# Varying a nanobody against a lipoprotein

The target was a lipoprotein, or possibly one domain of it, and the binder was a 124-residue nanobody (VHH).

Target sequence: MKRLLLGLLLAASGTAHAGIPLLNATCPGNIEVHADKGGPVYINGKEATLKKFNDNYFEAKGGGVTVSLSINPDGSPDVSYTGKNKANGVCQIKD

Starting nanobody: QVQLQESGGGLVQTGGSLRLSCKASGRTSDIDIMAWSRQAPGKQREFVASILWAGGRPYYSGSVKGRFTVSRDNAKETVYLQMNDLKPEDSAVYYCAAYDFGDDDDDLEPPEYWGRGTQVTVSS

Modelled complex:
Amino acid sequence: MKRLLLGLLLAASGTAHAGIPLLNATCPGNIEVHADKGGPVYINGKEATLKKFNDNYFEAKGGGVTVSLSINPDGSPDVSYTGKNKANGVCQIKD
Amino acid sequence: QVQLQESGGGLVQTGGSLRLSCKASGRTSDIDIMAWSRQAPGKQREFVASILWAGGRPYYSGSVKGRFTVSRDNAKETVYLQMNDLKPEDSAVYYCAAYDFGDDDDDLEPPEYWGRGTQVTVSS
Repeated sequence: MKRLLLGLLLAASGTAHAGIPLLNATCPGNIEVHADKGGPVYINGKEATLKKFNDNYFEAKGGGVTVSLSINPDGSPDVSYTGKNKANGVCQIKD
Repeated sequence: QVQLQESGGGLVQTGGSLRLSCKASGRTSDIDIMAWSRQAPGKQREFVASILWAGGRPYYSGSVKGRFTVSRDNAKETVYLQMNDLKPEDSAVYYCAAYDFGDDDDDLEPPEYWGRGTQVTVSS
């Protein structure tokens, strides 16, 4: 009986950020936010520059909008945005 | 360029309070976020608090939430960290940082600016 050795190594590419959940959110002004689990974060369909401050707090910027992502102790995300001319608001997580 | 200067550190007893200041100068209109971080000897630097320059909500690490308050005085281009109910584990060098994410599609890494730090020591 011959053992079949299947050595499949999937190379992991890119940097995953623990704490970023899969999410979709809509911010005031019809700004759409999407995060893949672990990143990236997209603002209106374009990948944003992402800064991790810790496992529970991230800031993303693109198109003149800054999106703040924080993770509550119960694991739920909070998403808010800051836009041009001091515009700001809470974003709504989509189902 | 942005230059940052921290001040207000010192020695304080457990339960005491200190207020740190971070004066920003240079091209401060490009700042998106101001933040405080700290580093104790032999430990990695850790995030403490941030504030969005455009009047966004402040954010705090779990270890300082409820005890520390970050604020900004736009006229003085200064960010403050009010530290109350200090504990020995809050002892560290406290650093101010400024982040300019930029809006252009330049491939360069966005600049981060750091102060030299100010020592906070909390005694028993």

The site lay on the target's strands, where aromatic F53 and Y57 sat among T49 and charged K51, E59 and K61, with loops nearby. The nanobody met it with all three CDRs and framework F47. Numbering runs sequentially along each chain rather than by an antibody scheme.

All structures and binding changes here were computed, and none was measured. Each variant was made from, and compared with, the current lead, initially the starting nanobody. Mutations always refer to the nanobody.

## 1. Y99D

Y99 in CDR3 lay against target K51 and F53. With aspartate there, the variant was predicted to bind far worse. The model could not place it reliably. Although aspartate could in principle pair with the lysine, it probably could not replace the broad surface of the ring.

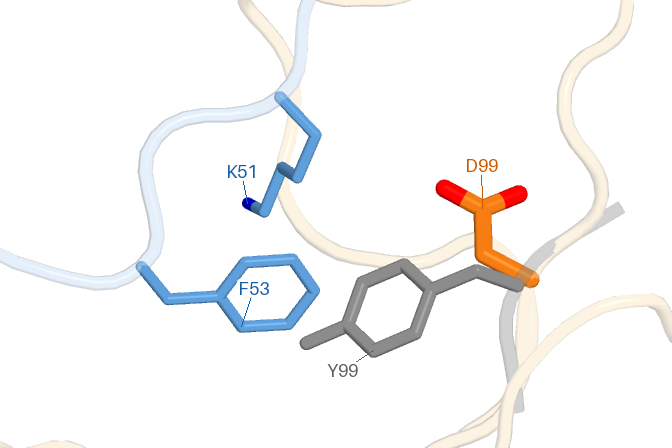
Y99D laid onto the lead's pose beside target K51 and F53, with the old side chain gray, the new one orange and target residues blue. Only one of the repeated predictions is pictured each time, with dashes for its possible hydrogen bonds; the text counts only contacts that most of the models share.

## 2. A35L

A35 in CDR1 only grazed target F53. The predicted effect of leucine was strongly negative, and no dependable binding mode emerged. A light contact need not mean spare room: the larger side chain may have crowded F53 or the nanobody's own residues.

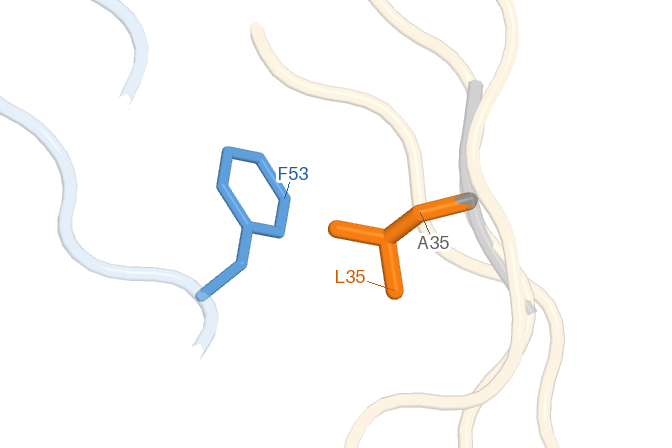
A35L laid onto the lead's pose, near target F53.

## 3. S50T/F101L/D107R

S50 in CDR2 touched and hydrogen-bonded to target Y57. In CDR3, F101 rested on target T49, K51, E59 and K61, while D107 had no lasting contact. This variant was predicted to bind better and became the current lead.

T50 kept the hydrogen bond and also reached target F53, plausibly through its added methyl group. L101 lost target K51 but gained a backbone hydrogen bond to target T49, and R107 made no stable contact. Nanobody L52 now touched target T82. This variant alone could not show which mutation helped.

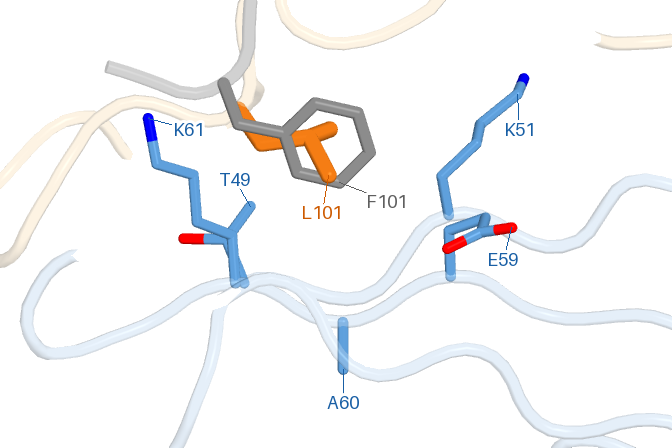
F101L among target T49, K51, E59, A60 and K61.

## 4. D32N

D32 in CDR1 lay against target K61 and formed a salt bridge with it. Asparagine was predicted to impair binding. N32 merely brushed the lysine, and CDR3 contacts rearranged. Since the two side chains are similar in shape, the lost charge was the likely cause.

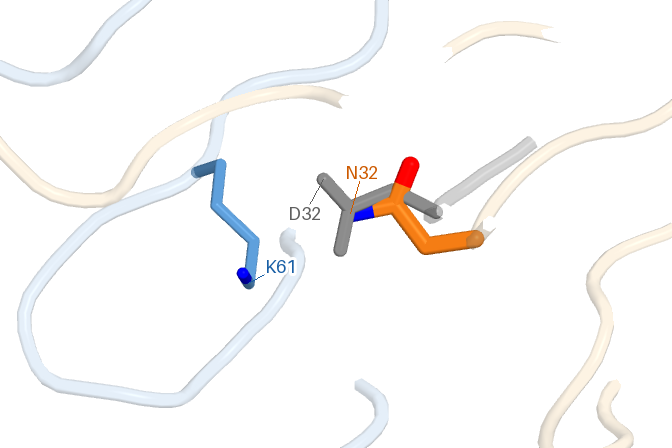
D32N beside target K61.

## 5. T50L/Y99Q/P110S

T50 engaged target F53 and Y57, Y99 covered target K51 and F53, and P110 in CDR3 touched target T49. Together, the mutations were predicted to impair binding severely, leaving the complex's geometry uncertain. Losing a hydroxyl, an aromatic ring and a rigid proline could each have mattered.

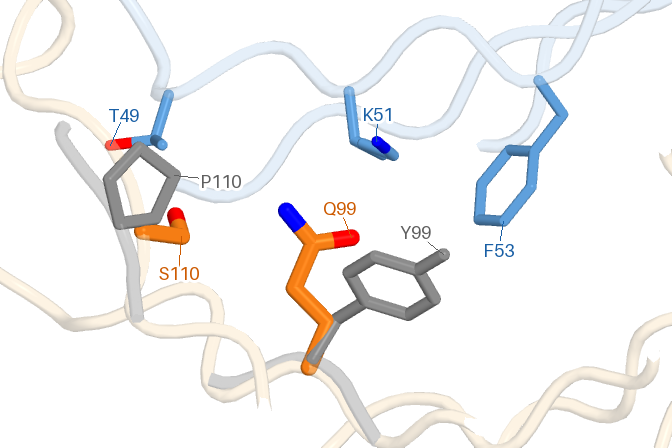
Y99Q and P110S laid onto the lead's pose, with target T49, K51 and F53.

## 6. L52R

L52 in CDR2 leaned on target T82. The arginine variant was predicted to bind worse. Yet R52 formed a salt bridge with target E59, hydrogen-bonded to target S68 and T82, and touched target T66, while nanobody R57 paired with target D78. These gains do not explain the outcome, though stripping water from charged groups may have cost more than the new bonds returned.

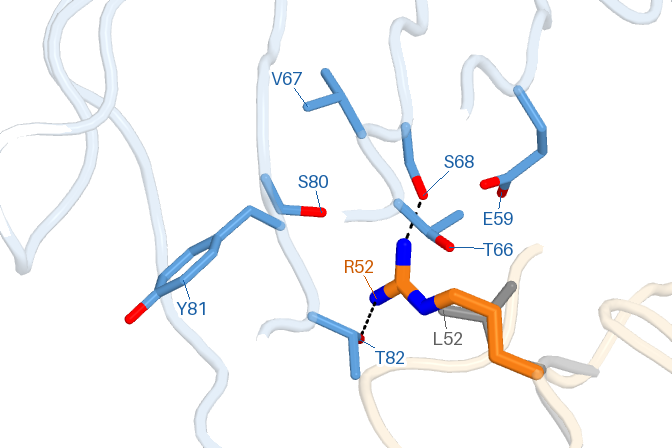
L52R with target E59, T66, S68, T82 and neighbors.

## 7. L101F

L101 contacted target T49, E59 and K61. Restoring phenylalanine was predicted to improve binding, and this variant became the current lead.

F101 kept the backbone hydrogen bond to target T49 and regained target K51, probably because its flat ring spanned more of the strand surface. Nanobody R107 now touched and backbone-bonded to target T49, and nanobody L108 reached target E47, although nanobody I33 lost target F53. The gain in variant 3 therefore seems to have come from S50T, D107R or both, despite F101L.

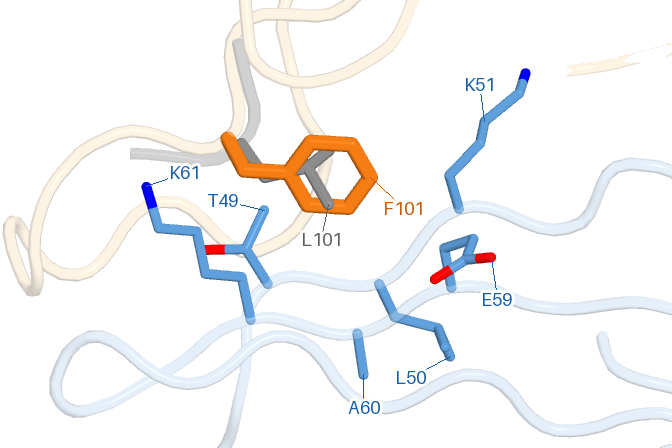
L101F among target T49, L50, K51, E59, A60 and K61.

## 8. D104A

D104 in CDR3 hydrogen-bonded to the backbone of target G63, in a loop. Alanine had a large negative predicted effect. It could not make that bond and only skimmed target T49. Despite some gains elsewhere, nanobody G102 lost its backbone bond to target K61, and nanobody R107 and L108 lost packing. The aspartate may have anchored much of CDR3.

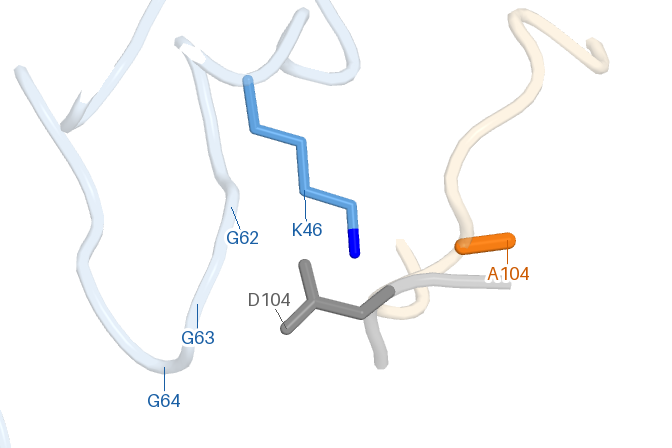
D104A near target K46, G62, G63 and G64.

## 9. P111S

P111 in CDR3 made no persistent contact with the target. Serine was predicted to improve binding, so the variant became the current lead. S111 also stayed clear of the target, and nanobody Y59 lost its contact with target S68. The contacts offer no explanation, though releasing proline's backbone constraint may have helped the loop settle.

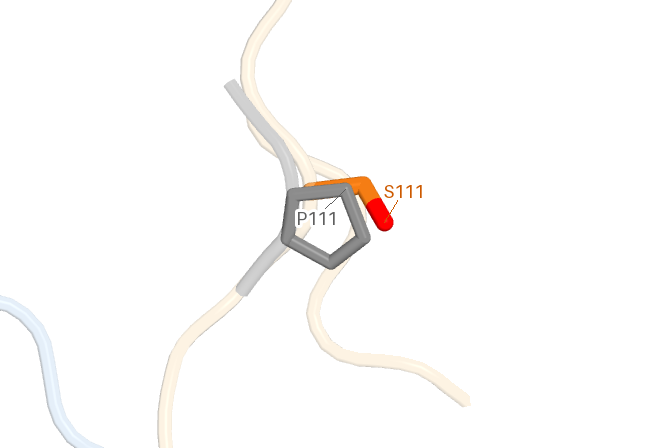
P111S, with no target residue close enough to be drawn.

## 10. L52I

L52 still rested on target T82. Isoleucine left predicted binding about the same, and the lead was kept. I52 made the same contact, suggesting that the position of the side chain's branch mattered little.

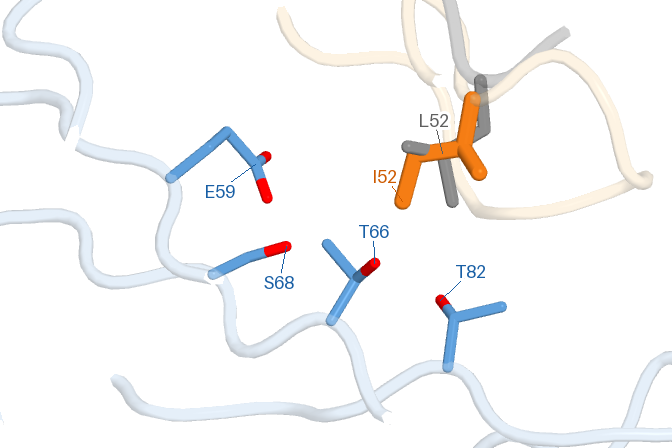
L52I with target E59, T66, S68 and T82.

## 11. R107V

R107 lay against target T49 and hydrogen-bonded to it through the backbone. For valine, the predicted effect was negative. The backbone bond survived but the packing did not, presumably because valine was too short.

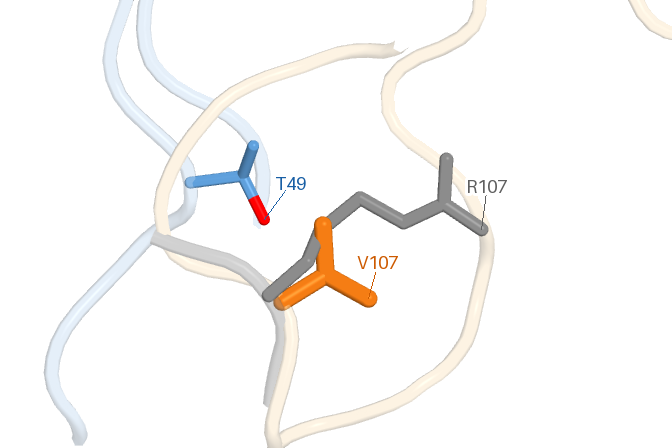
R107V beside target T49.

## 12. I33R/F101E/D106G

I33 in CDR1 touched target E59, F101 spanned target T49, K51, E59 and K61, and D106 in CDR3 formed a salt bridge with target K46. The variant was predicted to bind much worse, with no trustworthy placement on the target. Two hydrophobic contacts had been exchanged for charges and a salt-bridge partner removed, so no single mutation could be blamed.

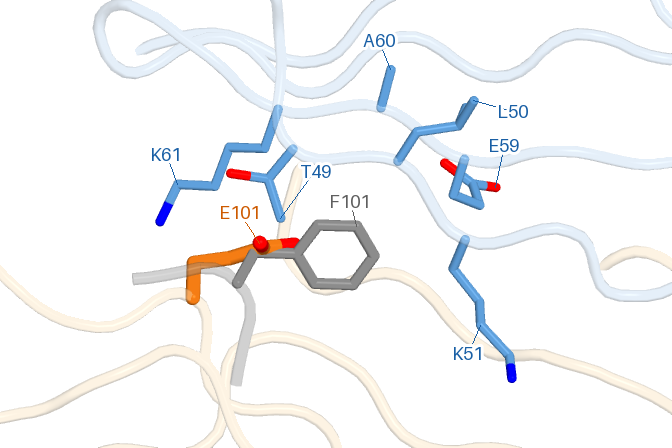
F101E laid onto the lead's pose, among target T49, K51, E59, K61 and neighbors.

## 13. R107D

R107, which contacted target T49, was returned to the starting aspartate. This was predicted to impair binding. Like valine, D107 kept only the backbone bond. Nanobody D103 gained a salt bridge with target K61, but nanobody D104 lost its bond to target G63. Both replacements pointed to the value of arginine's long side chain.

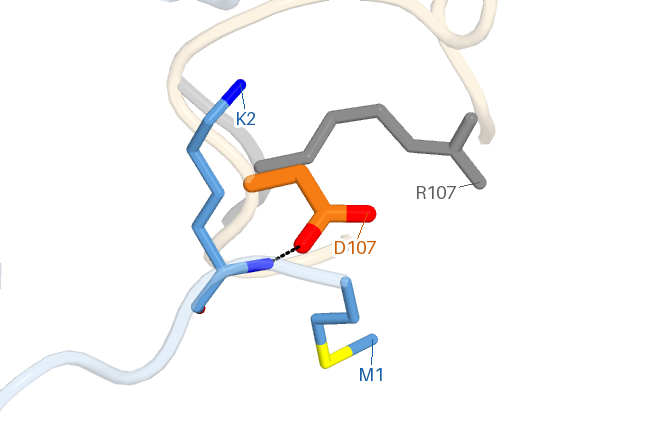
R107D with the old binder laid onto the new pose, showing target M1 and K2.

## 14. L52V

Valine shortened L52, the neighbor of target T82. The predicted effect was neutral, and the lead stayed. V52 still reached T82, and nanobody R57 gained a hydrogen bond to it. Leucine's full length appeared unnecessary.

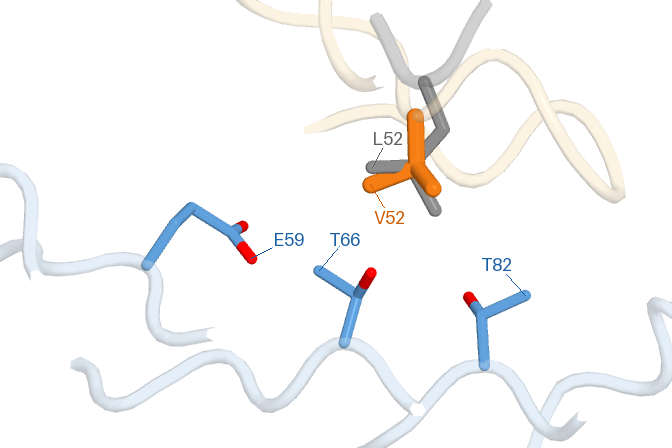
L52V with target E59, T66 and T82.

## 15. I33V/L52P/R107D

I33, L52 and R107 touched target E59, T82 and T49, respectively. The combination was predicted to bind worse. V33 only grazed target F53 and E59, P52 had no stable contact, and D107 retained just the backbone bond. R107D had been unfavorable alone and could have accounted for the decline.

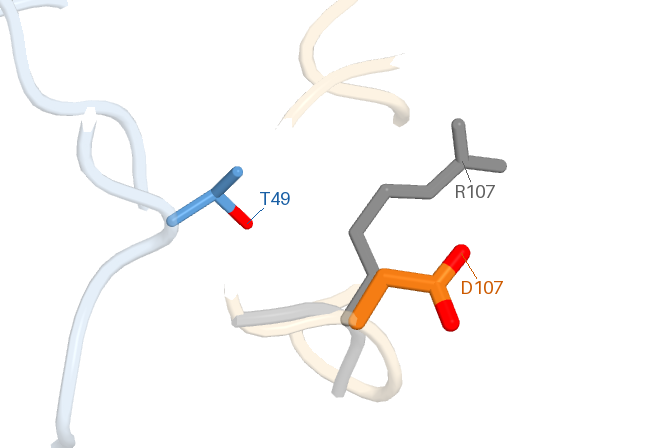
R107D, one of this variant's mutations, beside target T49.

## 16. Y59D

Y59 in CDR2 lay against target Y57 and S70. Aspartate was predicted to impair binding greatly, and the model found no convincing complex. As at position 99, a small charged group was probably a poor substitute for a ring beside a target aromatic.

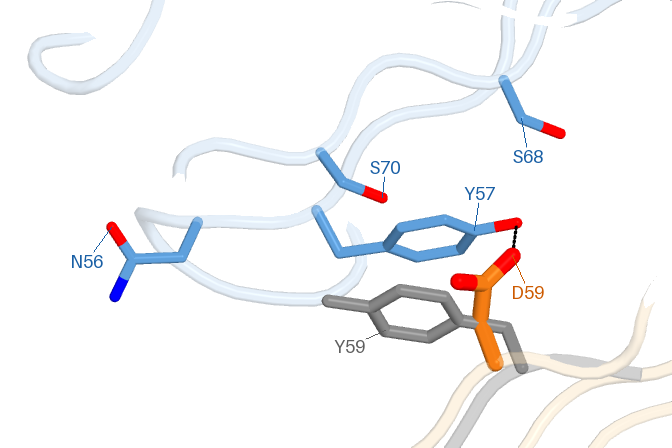
Y59D laid onto the lead's pose, with target N56, Y57, S68 and S70.

## 17. L52P

Proline was now tried alone in place of L52, which touched target T82. The variant was predicted to bind about as well as the lead, which was retained. P52 made no lasting contact, so the packing on T82 seemed dispensable.

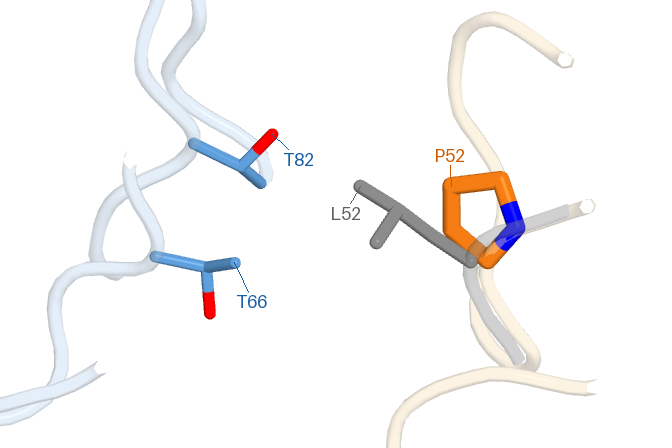
L52P near target T66 and T82.

## 18. L52Q/F101I/E109D

L52 touched target T82, F101 bridged target T49, K51, E59 and K61, and E109 in CDR3 brushed target T49 and L50. The predicted effect was strongly negative.

The nanobody shifted on the target. Q52 hydrogen-bonded to target E59, I101 touched only target T49 and K61, and D109 lost contact. Nanobody D103 took over the bond to target G63 from D104, while nanobody G102 and R107 lost their backbone bonds. Removing the ring was a plausible cause, given variant 7, but was not isolated here.

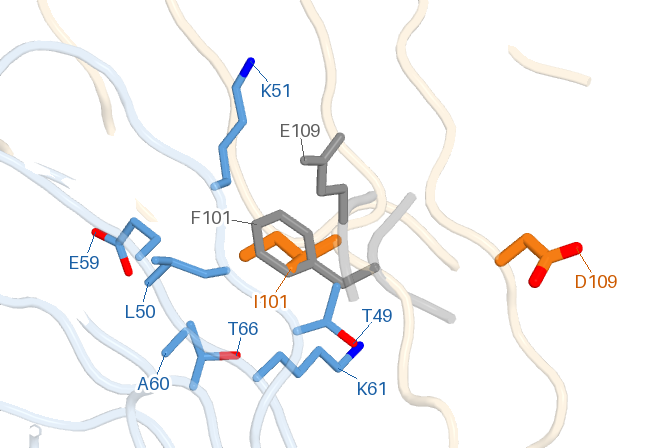
F101I and E109D with target T49, L50, K51, E59, K61 and neighbors.

## 19. T50F

T50 fitted against target F53 and Y57, hydrogen-bonding to the latter. With phenylalanine, the nanobody was predicted to bind far worse and could not be positioned with confidence. The ring lacked a hydroxyl and was probably too bulky for a space that had accepted serine and threonine.

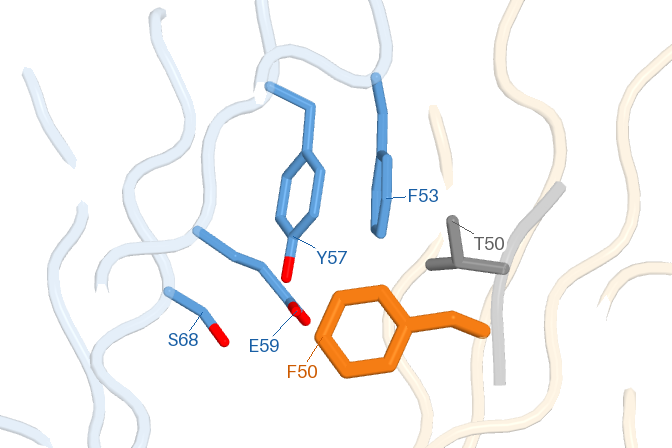
T50F laid onto the lead's pose, with target F53, Y57, E59 and S68.

## The final design

The best design was variant 9, carrying S50T/D107R/P111S. It was predicted to bind far better than the starting nanobody, and its interface was modelled with confidence.

Final nanobody: QVQLQESGGGLVQTGGSLRLSCKASGRTSDIDIMAWSRQAPGKQREFVATILWAGGRPYYSGSVKGRFTVSRDNAKETVYLQMNDLKPEDSAVYYCAAYDFGDDDDRLEPSEYWGRGTQVTVSS

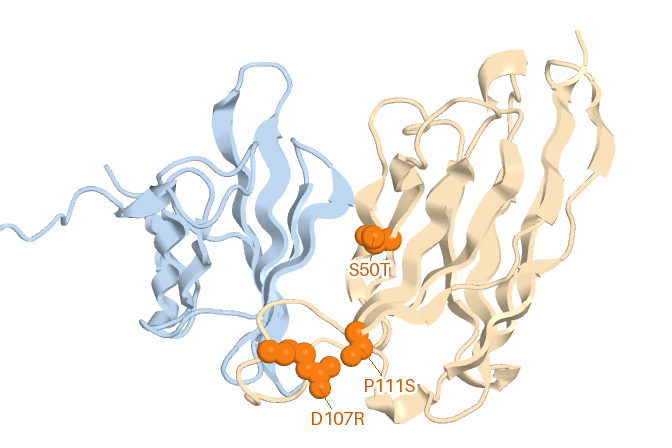
The final complex, with the target pale blue, the nanobody pale orange and side chains that differ from the start as orange spheres.

## What this target wants

The predictions favor aromatic side chains across the target's strands: nanobody Y59 on target Y57, Y99 on target K51 and F53, and F101 across target T49, K51, E59 and K61. Framework F47 also covered the target's aromatic pair, though it was never varied. Nearby, they favor small residues, with alanine at nanobody position 35 and a hydroxyl-bearing side chain such as threonine at 50.

Around this core, the model favors acidic nanobody D32 opposite target K61, D104 bonded to the backbone of target G63, and long R107 against target T49. Salt bridges from nanobody D106 to target K46 and from E112 to target K51 were present but not tested singly. Serine was preferred to proline at nanobody position 111, while 52 accepted leucine, isoleucine, valine or proline.

The predictions argue against trading the aromatic rings for charged or smaller residues, adding bulk at nanobody positions 35 or 50, removing the carboxylates at 32 or 104, and placing arginine at 52, however many new bonds it appears to make.